# Design review: a minibinder for a Bacillota DNA-binding response regulator

The starting design is an 89-residue minibinder that lays its first helix across a DNA-binding response regulator from Bacillota. All structures and binding changes described here are computational predictions, not experimental observations.

Target sequence (possibly one domain of the protein): MLSDQACVYDFLFMDIELGSENGIDLGLKIRKKHKNCHIIITSNYTKYLIDGYKVKADRYLLKPISQELFDSEMAPVFREYYAENTTIYDEKISRYRIRLNDIVYIDFFDKNSYLVFDNGKKLKTPYPLYYWEEKLSKEYFARCYKSILVNLNYIDTIVKNDIILVNKQKVPVSRFYRKQFEEKWLENIQRML

Starting design: MVEVRVPDAHLVIERAEGTPGYSVTISPGPAATREDRRSIRNFLSALQQLFAEIDDEAELERLAARLRGARSLEDLFEIMADHFARRRR

Backbone model:
């Protein structure tokens, strides 16, 4: 059913059965073109588990799939989806709505805050860092340094006093903020269970 | 109880309470990356279903012996996936 018309799906359910290795190959092709698509694999067979890992499937569901199992397994996938699609609008920053999850971190320097994006683009804002800390207090951002509020979804790991982001950038975590930052990060990890 | 610690994960397998079979938990270790944490989240339920179907302690011990040699989360997944691929479901 997929075509070269560049259809963009938020979710793709792939039923993989014996002799259907082409489904895994299709999933790999889709992942290469649509990095943010949520791929759900269903199968009677366990032999595709490692292949599901390779396509970075959001879930691998072994049949039979009860309604209870489906609901519990999909809940974190839907939470991630909704988080990805949360937006903010502020005409002092941009004429367009901004996807919150596109912001990797917020950096304050030279009297302004800057929204830093994955592609390296920055949007200057007229607000101090505490404005963003309050506005985003219930979202997936946490203060890690006196001048930095980081998107918890971009954290790859922490090495000593450096937060390593999935885009290979590093931001510091100070001793003063470390405990509260780690508490929020652990909460964010558990939410995604 | 089987307990395996590797830099990016902590695996625990134990006899399930109130049901036949075994329960498995996997948690991120200190070296876990974001991708590692996502992999645990994404595949733990399938593994839990599969471990619940093991009713032979000798089978578990053979699997456990292999798991104790793992050096990473990827090794753990490959060992478990290989085991259950050979096991008829």
């Amino acid at each position: 059913m997929l075509s070269d018309q560049a259809c963009v799906y938020d979710f793709l359910f792939m039923d993989i059965e014996l002799g259907s290795e082409n489904g895994i190959d299709l999933g790999l092709k889709i992942r290469k073109k649509h990095k943010n698509c949520h791929i759900i694999i269903t199968s009677n067979y366990t032999k595709y588990l490692i292949d599901g890992y390779k396509v970075k499937a959001d879930r691998y569901l072994l049949k039979p799939i009860s309604q209870e199992l489906f609901d519990s397994e999909m809940a974190p996938v839907f939470r991630e989806y909704y988080a990805e699609n949360t937006t903010i609008y502020d005409e002092k920053i941009s004429r367009y709505r901004i996807r919150l999850n596109d912001i990797v971190y917020i950096d304050f320097f030279d009297k302004n805050s800057y929204l830093v994006f994955d592609n390296g683009k920055k949007l200057k804002t007229p607000y101090p860092l505490y404005y963003w800390e309050e506005k985003l207090s219930k979202e997936y951002f946490a203060r890690c340094y006196k001048s930095i509020l980081v998107n918890l979804n971009y954290i790859d790991t922490i090495v000593k006093n450096d937060i390593i982001l999935v885009n290979k950038q590093k931001v510091p975590v100070s001793r003063f903020y470390r405990k509260q930052f780690e508490e929020k990060w652990l909460e964010n990890i558990q939410r995604m269970l | 109880m089987v307990e395996v610690r590797v830099p990016d994960a902590h695996l625990v397998i134990e006899r399930a309470e109130g049901t036949p079979g075994y329960s498995v938990t996997i948690s991120p270790g200190p070296a876990a990356t974001r991708e590692d944490r996502r992999s645990i989240r994404n595949f733990l339920s399938a593994l839990q279903q599969l471990f619940a179907e093991i009713d032979d302690e000798a089978e578990l011990e053979r699997l456990a012996a292999r798991l104790r040699g793992a050096r990473s989360l990827e090794d753990l997944f490959e060992i478990m996936a290989d085991h259950f691929a050979r096991r008829r479901r």

Helix 1 begins with mostly polar contacts. Binder Arg34 and Arg37 hydrogen-bond to the target backbone around Asn153 to Asp156, while binder Glu35 pairs with target Lys56, and binder Arg38 and Arg41 with target Glu80. Further along, binder Phe43, Ala46 and Leu50 cover a largely hydrophobic surface that includes target Leu49, Tyr53, Tyr60 and Leu62. The end of helix 3 rests on target Thr46 and Lys47.

Each candidate makes one change to the parent sequence, meaning the best design so far.

## p.Ser45Pro

Binder Ser45, in helix 1, lies against target Glu73 and hydrogen-bonds to it. With proline here, binding is expected to stay level with the parent sequence, which is retained. Pro45 still touches Glu73 but cannot form the hydrogen bond, and binder Ala46 leaves target Leu62. New packing of binder Ala81 against target Leu49 and Ile50 may compensate.

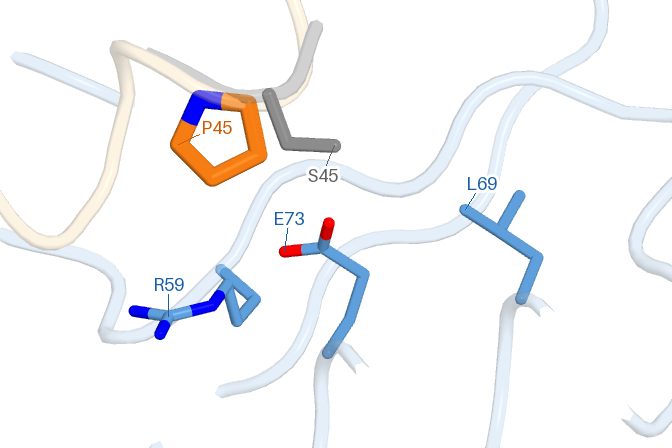
The p.Ser45Pro site, with the old side chain in gray, the new one in orange, and target Arg59, Leu69 and Glu73 in blue. Dashes in these pictures mark polar contacts in a single prediction; the text goes by what most predictions agree on, which may be fewer bonds.

## p.Leu50Val

Binder Leu50, further along helix 1, spans target Thr46 and Leu62. For the valine candidate, the modelled interface binds about as well, and the change is not kept. The shorter side chain reaches only Thr46, but binder Gln49 now meets target Leu62, perhaps covering some of the vacated surface.

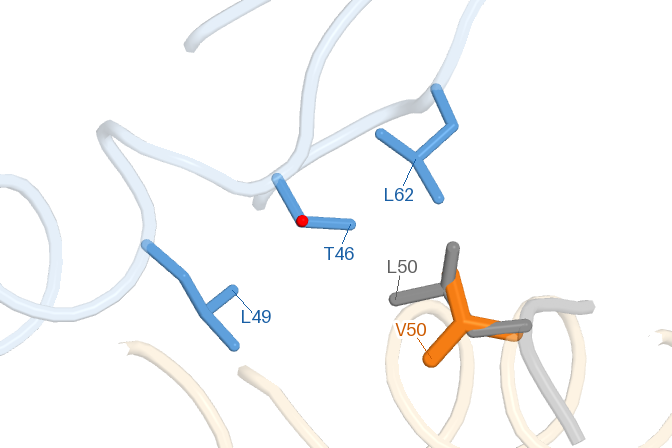
Close-up of p.Leu50Val with target Thr46, Leu49 and Leu62.

## p.Arg89Phe

The binder's last residue, Arg89, only grazes target Asn44, Thr46, Leu62 and Lys63. Replacing it with phenylalanine is predicted neither to help nor to hurt binding, so the parent sequence stands. The ring settles against target Thr46, but a contact from a presumably mobile chain end may be worth little.

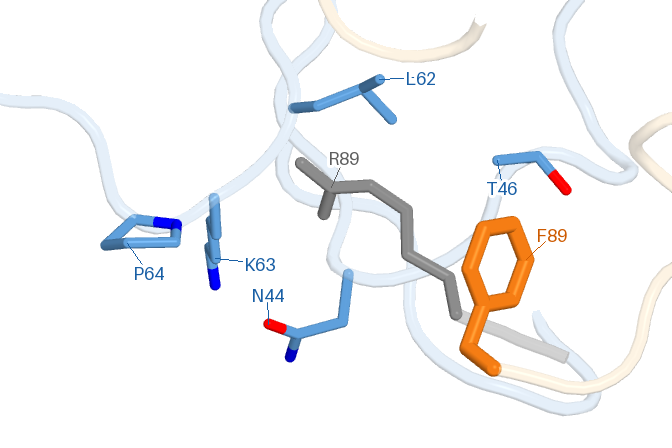
The p.Arg89Phe site beside target Asn44, Thr46, Leu62, Lys63 and Pro64.

## p.Ser39Asp

Binder Ser39, in helix 1, sits against target Tyr53. Once aspartate is in the sequence, predicted affinity is lower, and the change is dropped. Asp39 keeps the tyrosine contact and even adds a salt bridge to target Lys56. Stripping water from a carboxylate beside an aromatic ring may cost more than that bridge returns.

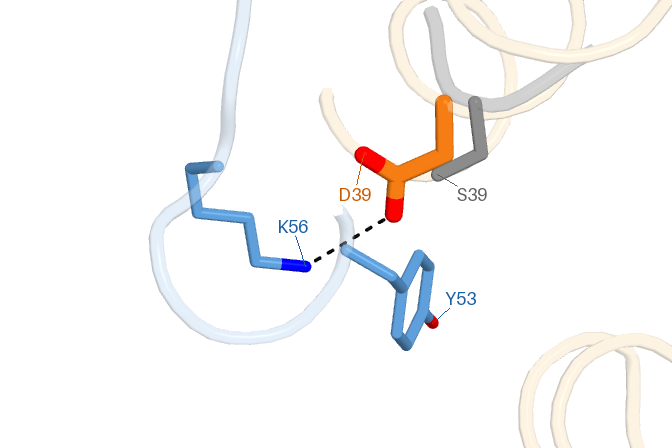
Target Tyr53 and Lys56 around p.Ser39Asp.

## p.Arg37Lys

Binder Arg37, early in helix 1, hydrogen-bonds to the backbone of target Ile155 and Asp156 and leans on target Ile189. With lysine, binding is expected to roughly match the parent sequence, which stays in place. Lys37 finds no lasting partner, and binder Thr33 and Arg34 lose their hold on target Asp156. The contacts do not explain why these losses cost so little.

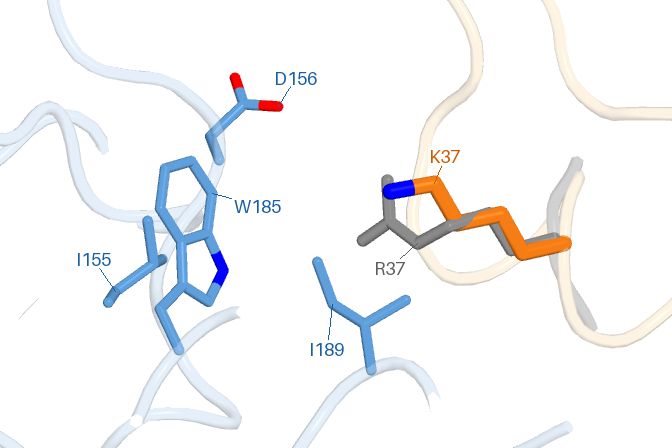
Close-up of p.Arg37Lys with target Ile155, Asp156, Trp185 and Ile189.

## p.Glu35Met

Near the start of helix 1, binder Glu35 lies along target Lys56 and forms a salt bridge with it. For the methionine candidate, the computed interface binds worse, so glutamate stays. Met35 touches the lysine without pairing with its charge. Binder Arg37 also loses its hydrogen bonds to the target backbone, and binder Arg41 leaves target Met192. Together these losses may outweigh new contacts along helix 3.

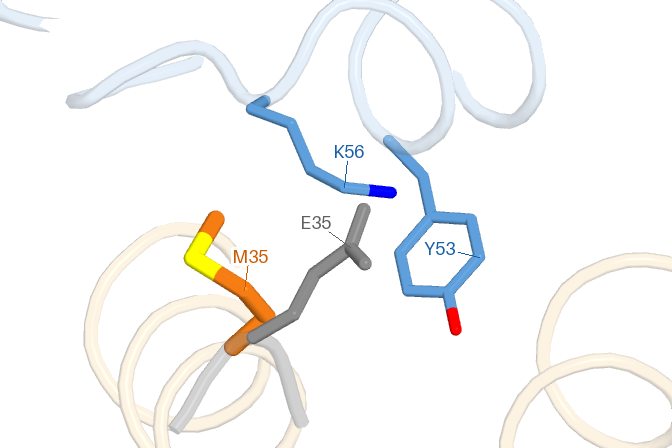
The p.Glu35Met site beside target Tyr53 and Lys56.

## p.Phe43Pro

Binder Phe43, midway along helix 1, nests among target Leu49, Gly52, Tyr53 and Tyr60. Proline here is predicted to hurt binding and is not adopted. The binder takes a different pose, with Pro43 against target Ile189. Removing the ring probably costs a hydrophobic anchor, and proline may also distort the helix; this candidate cannot separate the two effects.

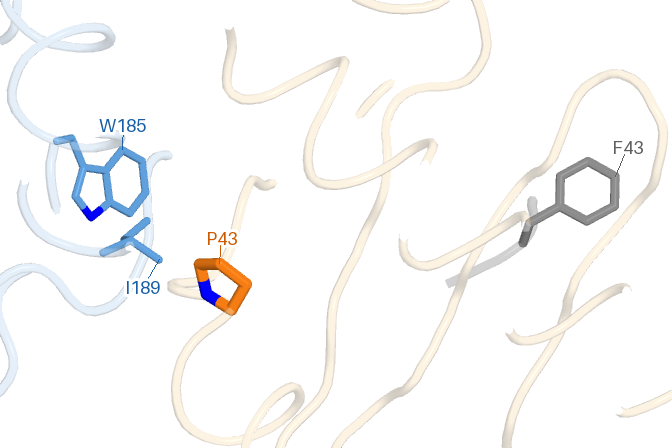
The p.Phe43Pro site with target Trp185 and Ile189, the old binder overlaid on the new pose.

## p.Phe84Ser

Binder Phe84, in helix 3, touches target Thr46 and hydrogen-bonds to it through its own backbone. With serine in place, computed affinity is essentially unchanged, and the parent sequence remains. Ser84 contacts target Thr46 and Lys47, hydrogen-bonding to the former and to the backbone of the latter. Polar contacts seem able to stand in for the ring at this target loop.

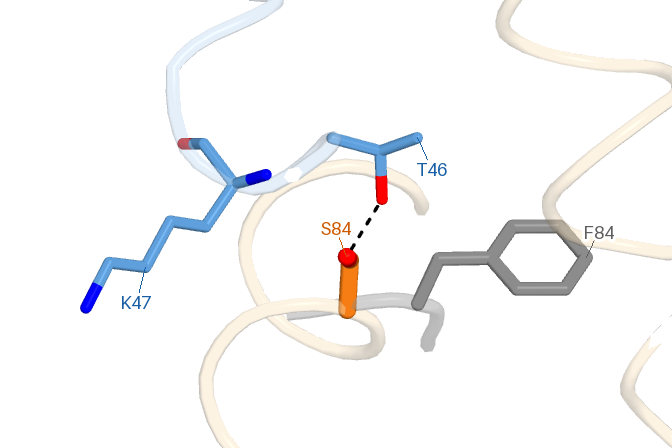
Target Thr46 and Lys47 around p.Phe84Ser.

## p.Arg89Gln

This change puts glutamine in place of the binder's terminal Arg89, which skims the target around Thr46 and Leu62. Binding is expected to stay level, and arginine is retained. Gln89 makes no persistent contact, although helix 3 gains some. Since arginine, phenylalanine and glutamine fare alike, this position probably contributes little.

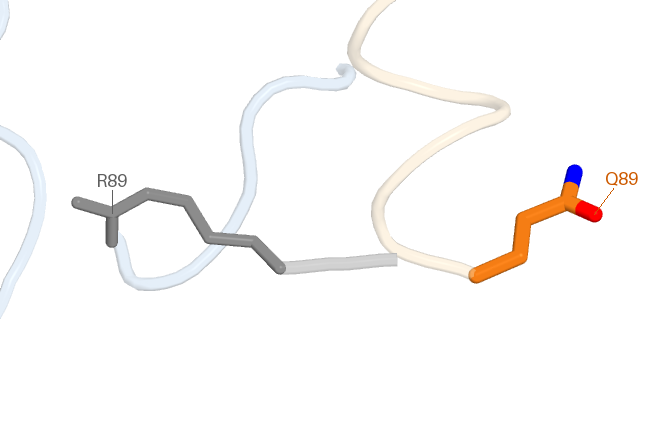
The p.Arg89Gln site, with the old binder overlaid on the new pose and no target residue near enough to draw.

## p.Glu78Asp

Binder Glu78, in helix 3, just brushes target Ile50. For the aspartate candidate, the modelled interface binds worse, and the change is discarded. Asp78 makes the same marginal contact, and the backbone of binder Ala85 gains a hydrogen bond to target Thr46, so the contacts do not account for the decline. Aspartate's weaker tendency to form helices is a possible cause.

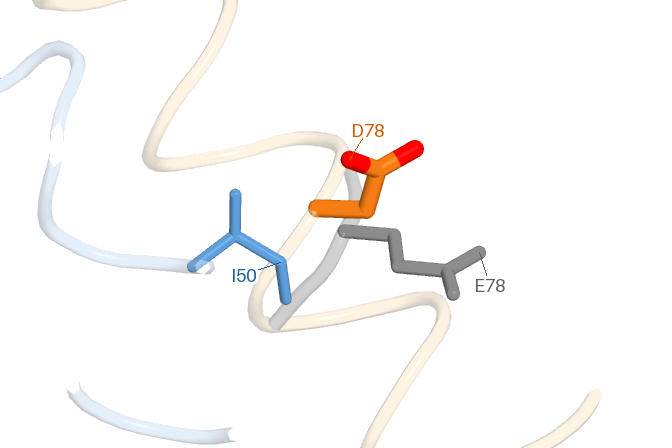
Close-up of p.Glu78Asp with target Ile50.

## p.Arg41Leu

Binder Arg41, in helix 1, pairs with target Glu80 and lies against target Met192 and Leu193, but is also close to the positive charge of target Arg59. Leucine is predicted neither to help nor to hurt, leaving the parent sequence as it is. Leu41 preserves the hydrophobic contacts. Losing the salt bridge and relieving the repulsion may roughly cancel.

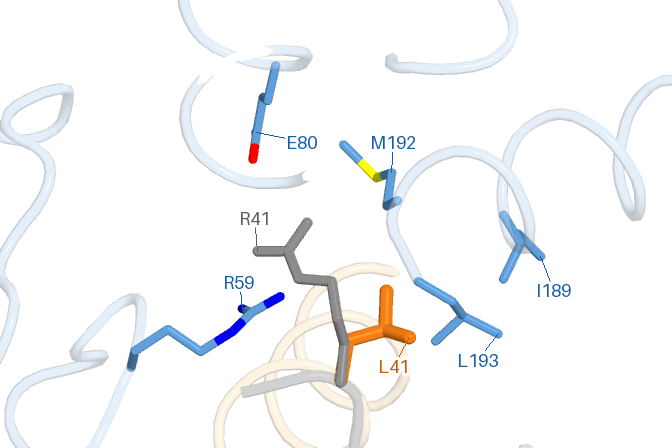
The p.Arg41Leu site among target Arg59, Glu80, Ile189, Met192 and Leu193.

## p.Gln49Arg

Binder Gln49, late in helix 1, scarcely reaches target Leu62 and Leu69. Once arginine is in the sequence, predicted affinity is higher, and this candidate becomes the parent sequence. Arg49 hydrogen-bonds to the backbone of Leu62 and lies against Leu69, suggesting that its extra length is useful. Binder Glu78 and Ala81 also close onto target Ile50, which may contribute. The gain comes despite losses elsewhere, including the salt bridge from binder Glu35 to target Lys56 and the contact between binder Ala46 and target Leu62.

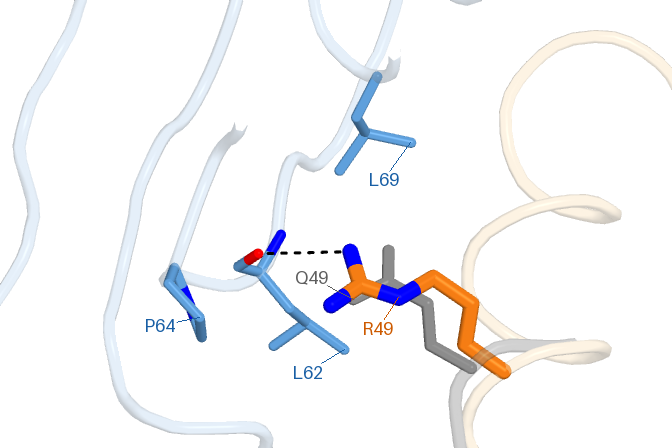
Target Leu62, Pro64 and Leu69 around p.Gln49Arg.

## p.Ala85Asp

Binder Ala85, near the end of helix 3, rests on target Lys47. With aspartate, binding is expected to decrease relative to the new parent sequence, so alanine stays. Asp85 still touches Lys47 and its backbone hydrogen-bonds to target Thr46, but no salt bridge forms, and binder Ala81 parts from target Ile50. An unpaired charge at close quarters is a plausible cost.

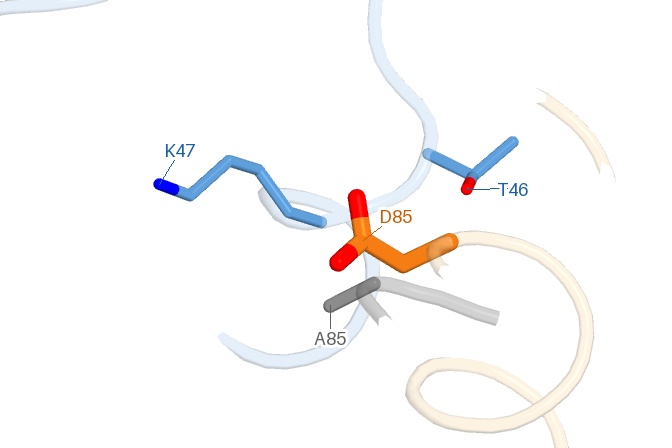
Close-up of p.Ala85Asp with target Thr46 and Lys47.

## p.Leu47Phe

Binder Leu47, in helix 1, makes only glancing contact with target Leu49. For the phenylalanine candidate, the computed interface binds better, and the change joins p.Gln49Arg in the parent sequence. Phe47 packs against Leu49, probably because the larger ring fills space that leucine leaves open. The backbone of binder Arg41 also gains a hydrogen bond to target Arg59.

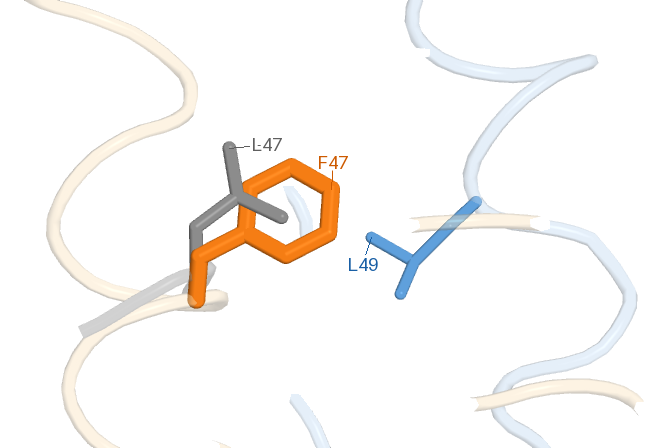
The p.Leu47Phe site beside target Leu49.

## p.Leu50Phe

Binder Leu50 still lies across target Thr46 and Leu62. Enlarging it to phenylalanine is predicted to hurt binding, and leucine is kept. The ring holds Thr46 but trades Leu62 for target Leu49, and the hydrogen bond from binder Arg41 to target Arg59 disappears. Since valine is tolerated in the earlier parent sequence, the likely problem is bulk, perhaps crowding near binder Phe47.

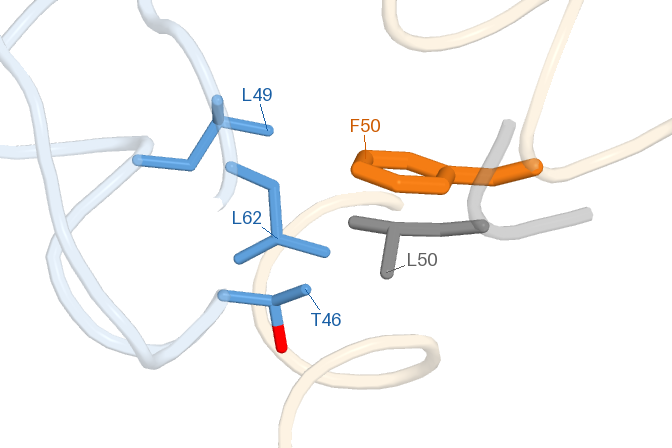
Target Thr46, Leu49 and Leu62 around p.Leu50Phe.

## p.Ala46Val

Binder Ala46, in helix 1, now only lightly touches target Leu49 and Tyr60. With valine in place, modelled affinity is higher, and the change is carried into the parent sequence. Val46 meets both target Leu49 and Leu62, though binder Arg41 loses its backbone hydrogen bond to target Arg59. The added methyl groups probably fill a hydrophobic gap between the leucines.

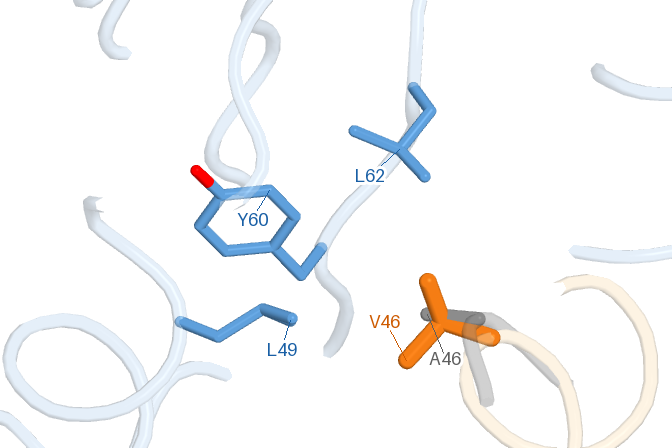
Close-up of p.Ala46Val with target Leu49, Tyr60 and Leu62.

## p.Ala85Ser

This change adds a hydroxyl to binder Ala85, which sits against target Lys47. Binding is expected to stay level with the parent sequence, and the change is not taken up. Ser85 keeps the same contact and adds no hydrogen bond. Alongside the aspartate result, this suggests that the site suits small, uncharged residues.

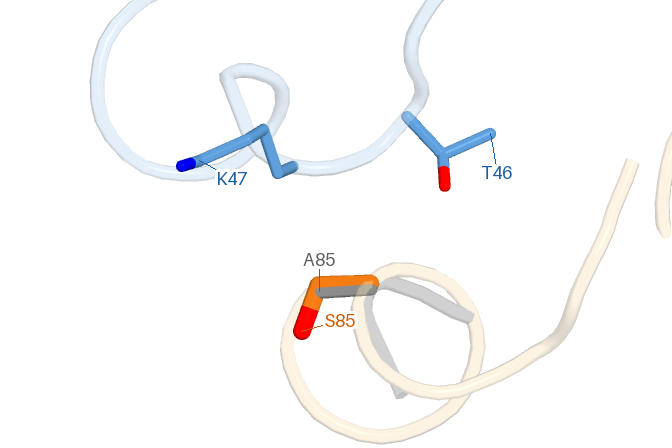
The p.Ala85Ser site beside target Thr46 and Lys47.

## Final design: p.Ala46Val, p.Leu47Phe and p.Gln49Arg

The best design overall combines these three changes in helix 1 and is predicted to bind far better than the starting design.

Final sequence: MVEVRVPDAHLVIERAEGTPGYSVTISPGPAATREDRRSIRNFLSVFQRLFAEIDDEAELERLAARLRGARSLEDLFEIMADHFARRRR

Its interface is modelled with confidence. Binder Val46 and Phe47 share target Leu49, while helix 3 adds packing against target Leu49, Ile50 and Tyr53. Binder Arg49 still lies on target Leu69, but its hydrogen bond to target Leu62 is absent, so that bond is an uncertain explanation for its benefit.

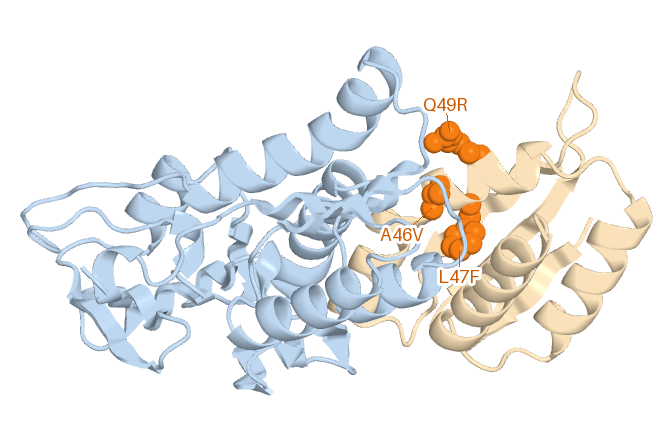
The whole final complex, with the target in pale blue, the binder in pale orange, and the side chains from p.Ala46Val, p.Leu47Phe and p.Gln49Arg as orange spheres.

## What this target wants from a binder

The predictions favor a helix fitted closely to the hydrophobic surface formed by target Leu49, Tyr53, Tyr60 and Leu62. On the binder, that means an aromatic anchor at 43, a small branched hydrophobic residue at 46, an aromatic ring at 47 and an aliphatic residue at 50, with a long arginine at 49 reaching target Leu69. Each retained change enlarges a side chain that previously made only marginal contact.

Around this core, binder Arg34, Arg38 and Asn42 supply polar contacts, though no candidate tests them. The predictions prefer glutamate to the alternatives tried at binder positions 35 and 78, and small, uncharged residues at 39 and 85. Binder positions 37, 41, 45, 84 and 89 accept the changes tried without a predicted gain.

The binder changes they disfavor are proline at 43, phenylalanine at 50, methionine at 35, and aspartate at 39, 78 or 85. In these models, filling hydrophobic gaps is more productive than placing new negative charges beside the target's lysines.